Side-chain edits in a minibinder against a DUF1697 protein

The target is a DUF1697 domain-containing protein from Kordiimonadales.

Target sequence: MTVWIALFRGINVGGNNIVPMKELRTLLEGIGFSGVQTYIQSGNAVFSSSETSAEKIRTLILKSVEEKFGFTTKIMMLQRDELEAAVSANPFPEGEADPKMLHLFFLGARPENTDLAVFDQWKKDSESIALIGDVFYLHAREGIGRSKTAERAERLLAVSATARNWRSSCKILELAQSV

Starting binder sequence: GEDEIEELFKAGQALRKKANEKDLTSEEQKNLTIEYNGKTYSFDKVMKKLKKLKKQFDKLFKDEYKKIDEEFTAEQAIETYKRKHKEEGVKVEL

Backbone model:
Amino acid sequence: MTVWIALFRGINVGGNNIVPMKELRTLLEGIGFSGVQTYIQSGNAVFSSSETSAEKIRTLILKSVEEKFGFTTKIMMLQRDELEAAVSANPFPEGEADPKMLHLFFLGARPENTDLAVFDQWKKDSESIALIGDVFYLHAREGIGRSKTAERAERLLAVSATARNWRSSCKILELAQSV
Amino acid sequence: GEDEIEELFKAGQALRKKANEKDLTSEEQKNLTIEYNGKTYSFDKVMKKLKKLKKQFDKLFKDEYKKIDEEFTAEQAIETYKRKHKEEGVKVEL
């Protein structure tokens, strides 16, 4: 049995793609996943399965979501150990005290260009960035809402990214550890 | 105005949070309401308005909106609108 984490992108946004978490849990249980738990409306699901292929799981979930809710979404798949490693590797421990200002961007692929100097013209002095493995860390001491770094991260890294703040990342890991 | 747009986003966030805390289904949440700034907001009406607003944002911010991840928060949407409104005179209708 593998403990999986599915991070949804673009559900429950601005009145679009509405997915109640109760119905999402029922959908995932209906696929055959065990220990299904969800965290907040942005769509963070943890569950266990004997399936070891992230792509097969992603395909099953996306098909079921489209059948039930009538739209297509994107899902970042992680294993519990991957999220645990990402949380443990946090290069900005000072950001944990204000966890809404620290974000982990889970990357869909390893960036070909790992030179973060491309962020120099956008990054404020108040912001700290690091790329460790397949995770881009952003500590935005003034918040992410005005961060040009956050806005440009996917473009500058040339990979898809799904972001969660530190508070959410830790809560999702806690759920995954309880499965 | 900007205040009305911000209020709509905040009411929507509060409604979604309450629906999730009560673990409501799609049918149950249609009649969910909150009180915010002396006004009553219903889930169904607010979500319809936010859907119309997103269509306007998609049209007006096409190039920039494609650069903004789908994970873009209500805060980021409001700040993007405020900047465009101030700098370019962009307006939306609720």

All structures and binding effects described here are computed predictions, not measurements.

1. The first mutant carries the binder edits D23S, M47Q and Q76L. Loop residue D23 forms a salt bridge with target R25, M47 in helix 3 rests against target G15 and I18, and Q76 in helix 4 meets target G145. The mutant is predicted to bind more weakly and is set aside. No reliable pose emerges; losing the salt bridge may contribute.

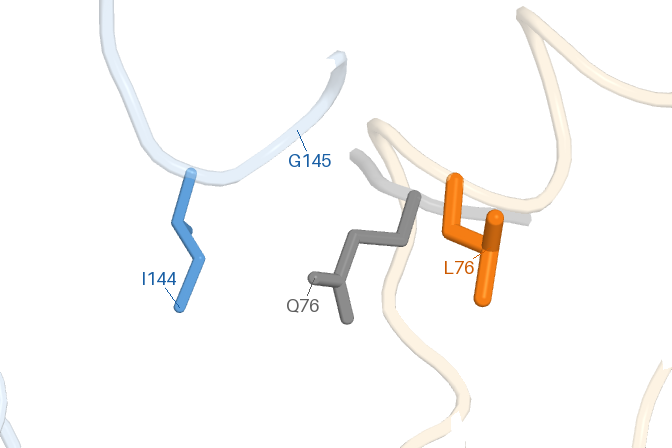
Q76L overlaid on the parent pose near target I144 and G145, with the old side chain gray, the new one orange and target residues blue. The close-ups each come from a single predicted structure, whose polar contacts are dashed; the discussion ignores those that don't recur across predictions.

2. Q29Y enlarges a helix 2 residue that grazes target I18 and P20, while L50A shortens a helix 3 residue lying against target G14. The pair is predicted to destabilize the complex. The binder's placement becomes uncertain, perhaps partly because alanine covers less of that glycine.

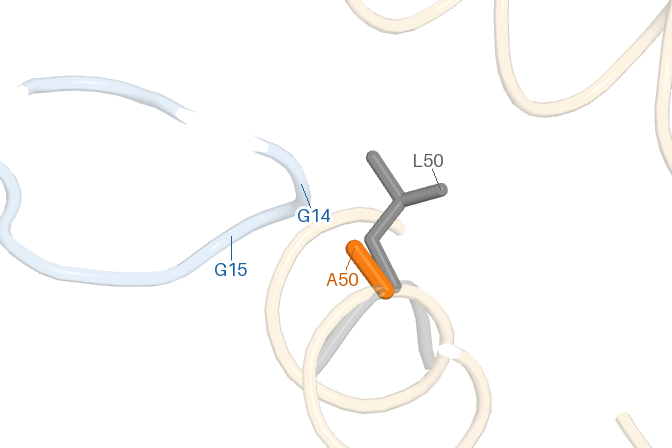
L50A overlaid on the parent pose, beside target G14 and G15.

3. D69E adds one methylene to a loop residue with no lasting target contact. By the score, this mutant is inferior to the parent sequence. It has no dependable pose, and the parent's contacts do not explain the loss.

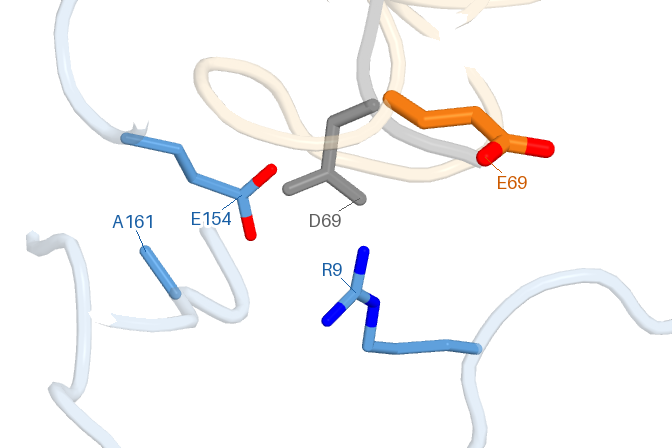
D69E on the parent pose, with target R9, E154 and A161.

4. K51I changes a helix 3 residue whose backbone hydrogen-bonds to the backbone of target G14. Weaker binding is predicted, with the new contacts unresolved. Isoleucine has the same backbone groups, so any effect on that bond is presumably indirect, through branching or lost charge.

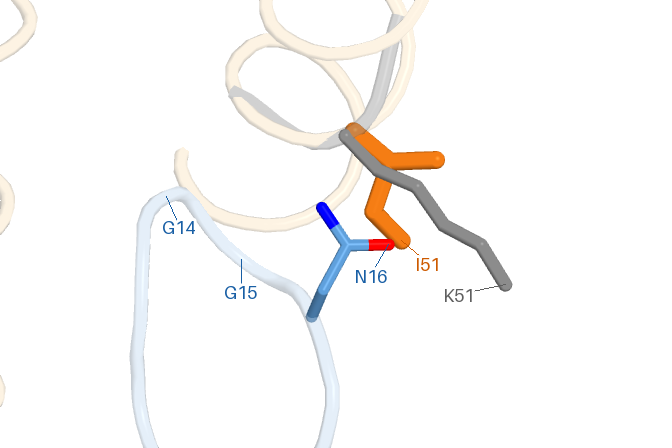
K51I on the parent pose, with target G14, G15 and N16.

5. T25Y puts a ring in the binder loop touching target K22 and E23, and M47N puts an amide against target G15 and I18. Together they are predicted to destabilize the complex, and no clear pose remains. Both polar replacements of M47 occur in losing mutants, suggesting a need for nonpolar contact, although neither is tested alone.

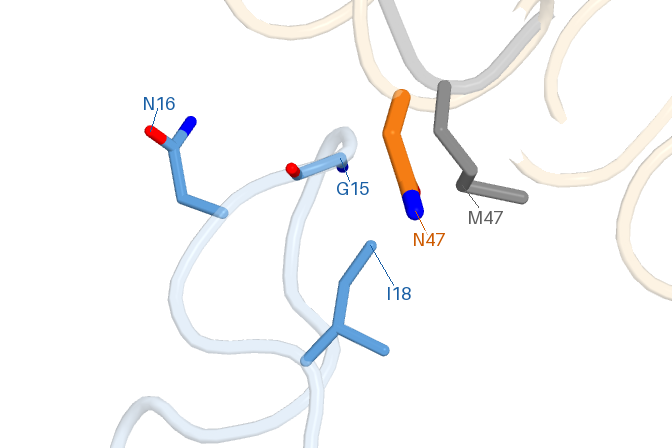
M47N on the parent pose, with target G15, N16 and I18.

6. L24F enlarges a loop residue that only brushes target P20 and K22. The mutant is inferior by the score. Its contacts cannot be assigned reliably; the rigid ring may fit this loop poorly.

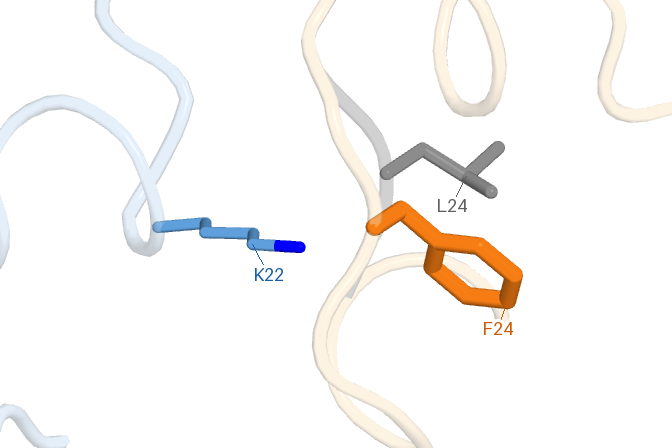
L24F beside target K22.

7. This mutant combines L50S, I68Y and E75K. L50 touches target G14, loop residue I68 has no steady partner, and E75 in helix 4 touches target G145. It is predicted to bind more weakly and lacks a trustworthy pose. As in mutant 2, a smaller residue 50 may sacrifice packing, though the other edits could also be responsible.

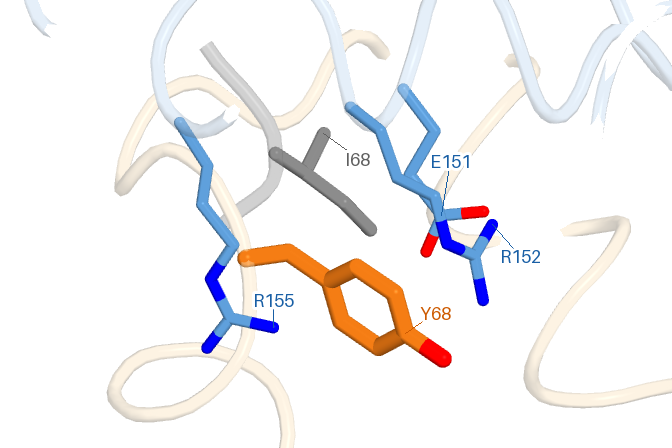
I68Y on the parent pose, with target E151, R152 and R155.

8. D23G alone removes the side chain that lies against target K22 and pairs with target R25. The edit is predicted to destabilize the complex, so the starting binder remains the parent sequence. The pose is uncertain, but serine and glycine both lack the carboxylate, pointing to a role for negative charge beside this basic patch.

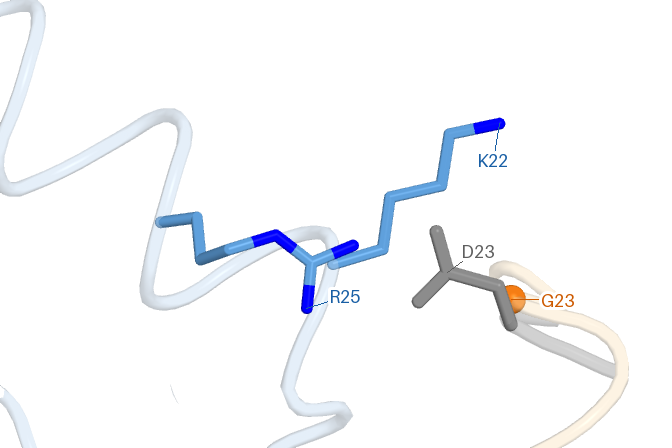
D23G on the parent pose, with target K22 and R25.

9. T25D makes an acid of the loop threonine touching target K22 and E23. This mutant is predicted to bind more tightly and becomes the parent sequence. D25 sits against target E23 despite their like charges, and binder Q29 now packs against target P20. That added packing, or attraction to nearby target K22, may outweigh the repulsion.

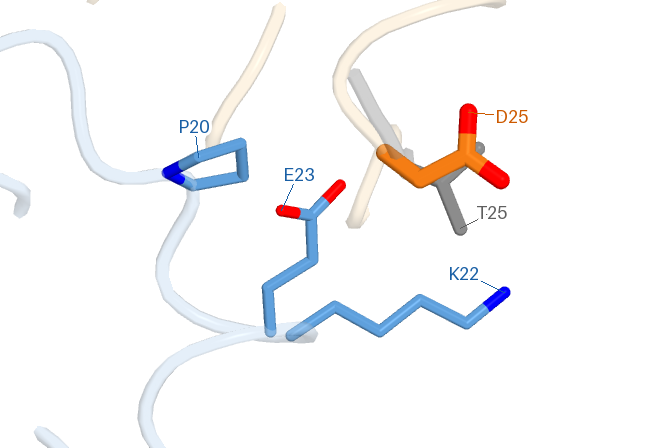
T25D with target P20, K22 and E23.

10. D25Q neutralizes the residue beside target E23, while F43W enlarges a helix 3 ring that scarcely reaches target I18. The result is far inferior by the score, with no well-defined pose. Removing a like-charge pairing is evidently no guarantee of improvement; either the loss of aspartate or the bulk of tryptophan could be at fault.

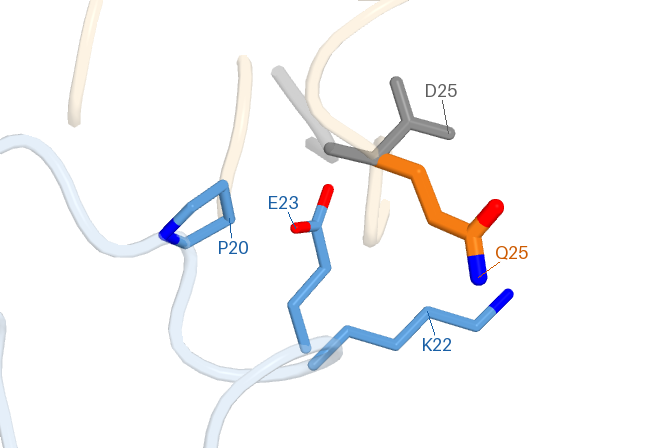
D25Q with target P20, K22 and E23.

11. M47Y comes with E71Y and R83D, both in helix 4. M47 contacts target G15 and I18, E71 hydrogen-bonds to target N165, and R83 has no persistent contact. Much weaker binding is predicted, and the binder cannot be placed with confidence. The tyrosines may crowd the interface or disrupt the hydrogen bond.

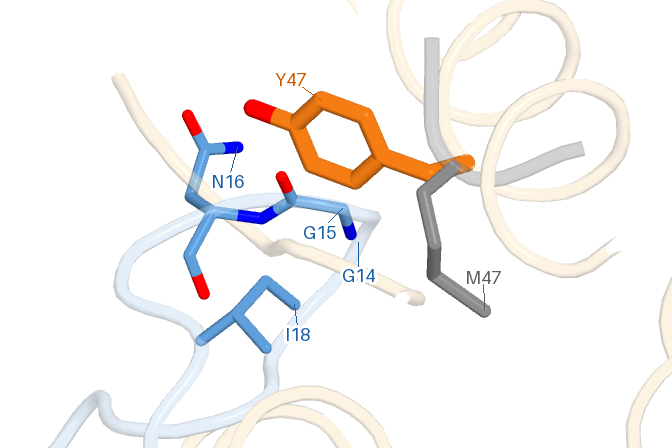
M47Y on the parent pose, with target G14, G15, N16 and I18.

12. R83D is now paired with K17W and Q29E. K17 in helix 1 grazes target Q41, and Q29 rests on target P20. Predicted binding is essentially unchanged, and the parent sequence stays. W17 meets target I40, E29 keeps the proline contact, and D83 forms a salt bridge with target R146. Elsewhere, binder K54 meets target N16, while binder E64 approaches target E151, a repulsion that may offset the gains. The tolerance of R83D here casts suspicion on the tyrosines of mutant 11.

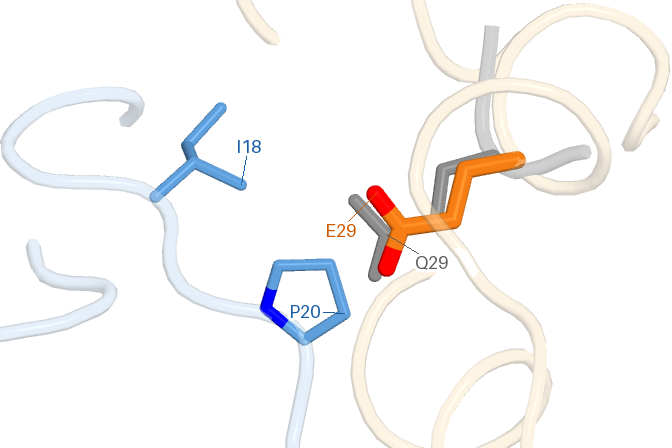
Q29E with target I18 and P20.

13. D23G, at the salt bridge to target R25, is combined with K67E and Q76G. Loop residue K67 makes a backbone hydrogen bond to target R9 and lies near target R155; both K67 and Q76 touch target E151. These edits are predicted to destabilize the complex greatly, leaving no credible pose. D23G is already unfavorable alone, and E67 may repel target E151 while glycine loosens helix 4.

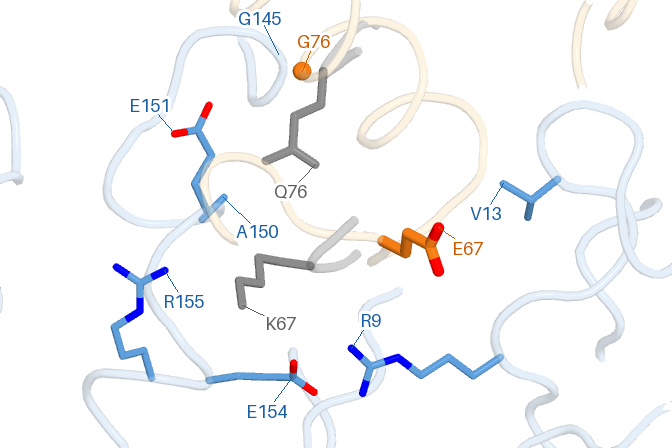
K67E and Q76G on the parent pose, with target residues including R9, G145, E151 and R155.

14. K54V alters a helix 3 residue that, in this parent, only skims target G14 and N16. E64D shortens a loop residue in marginal contact with target E151. Superior by the score, the mutant becomes the parent sequence. V54 packs against target G14, whereas D64 lies near the like charge of target E151. Binder Q29 and I68 lose contact with target P20 and F105, respectively. Nonpolar cover for the glycine is a plausible benefit, but neither edit is isolated.

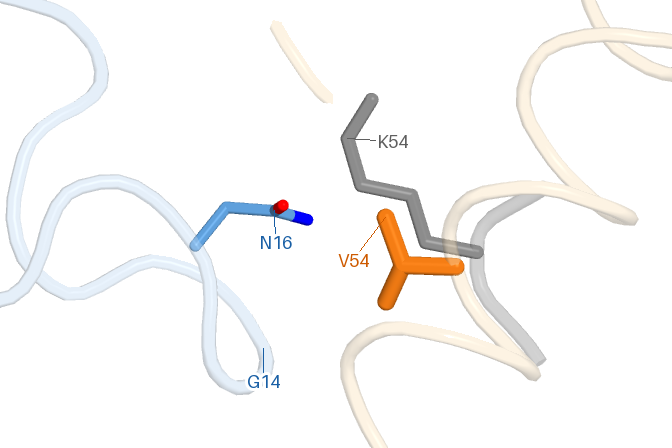
K54V with target G14 and N16.

15. I68F in the loop accompanies F72T and T73F in helix 4. In the parent, I68 touches target I144, F72 touches target V13, and T73 has no stable partner. The mutant is predicted to bind much more tightly, and all three edits are kept. F68 lies against target R9, F105, T162 and A163, T72 meets target I144, and F73 covers target V13 and G14. Binder R16 and N20 gain contacts with target Q41, and Q76 with target G145, while E70 loses target R164. The rings probably bury surface on both the target's strands and its glycine-rich loop, though the credit belongs to the set.

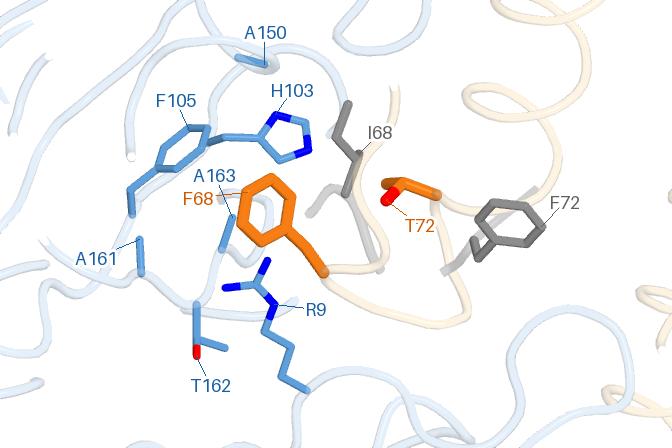
I68F and F72T with target residues including R9, F105, T162 and A163.

The best design overall is mutant 15, far superior to the start by the score and with a confidently predicted interface. It carries T25D, K54V, E64D, I68F, F72T and T73F.

Final binder sequence: GEDEIEELFKAGQALRKKANEKDLDSEEQKNLTIEYNGKTYSFDKVMKKLKKLVKQFDKLFKDDYKKFDEETFAEQAIETYKRKHKEEGVKVEL

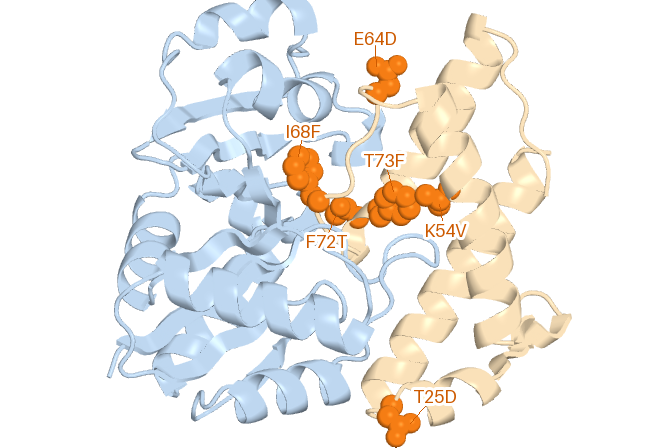
The final complex, with the target pale blue, the binder pale orange and side chains that differ from the start as orange spheres.

The predictions favor nonpolar cover for the target's V13 to I18 loop, supplied by binder M47, L50, V54 and F73, with K51 retained at its backbone hydrogen bond. They also favor phenylalanine at binder position 68 against the target's strands, together with T72 and F73. Aspartate is preferred at binder position 23, opposite target R25, and at 25, despite the neighboring target acid.

Polar contacts complete the modelled interface: binder R16 with target N12 and Q41, S26 with target E23, D69 with target S42, and E71 with target N165 and S168. Salt bridges join binder K66, E79 and R83 to target E154, R146 and E151, respectively.

On the evidence of single edits, the predictions disfavor D23G, L24F, K51I and D69E. Less certainly, because these edits come in groups, they disfavor polar or aromatic replacements of binder M47, smaller residues in place of L50, and leucine or glycine in place of Q76.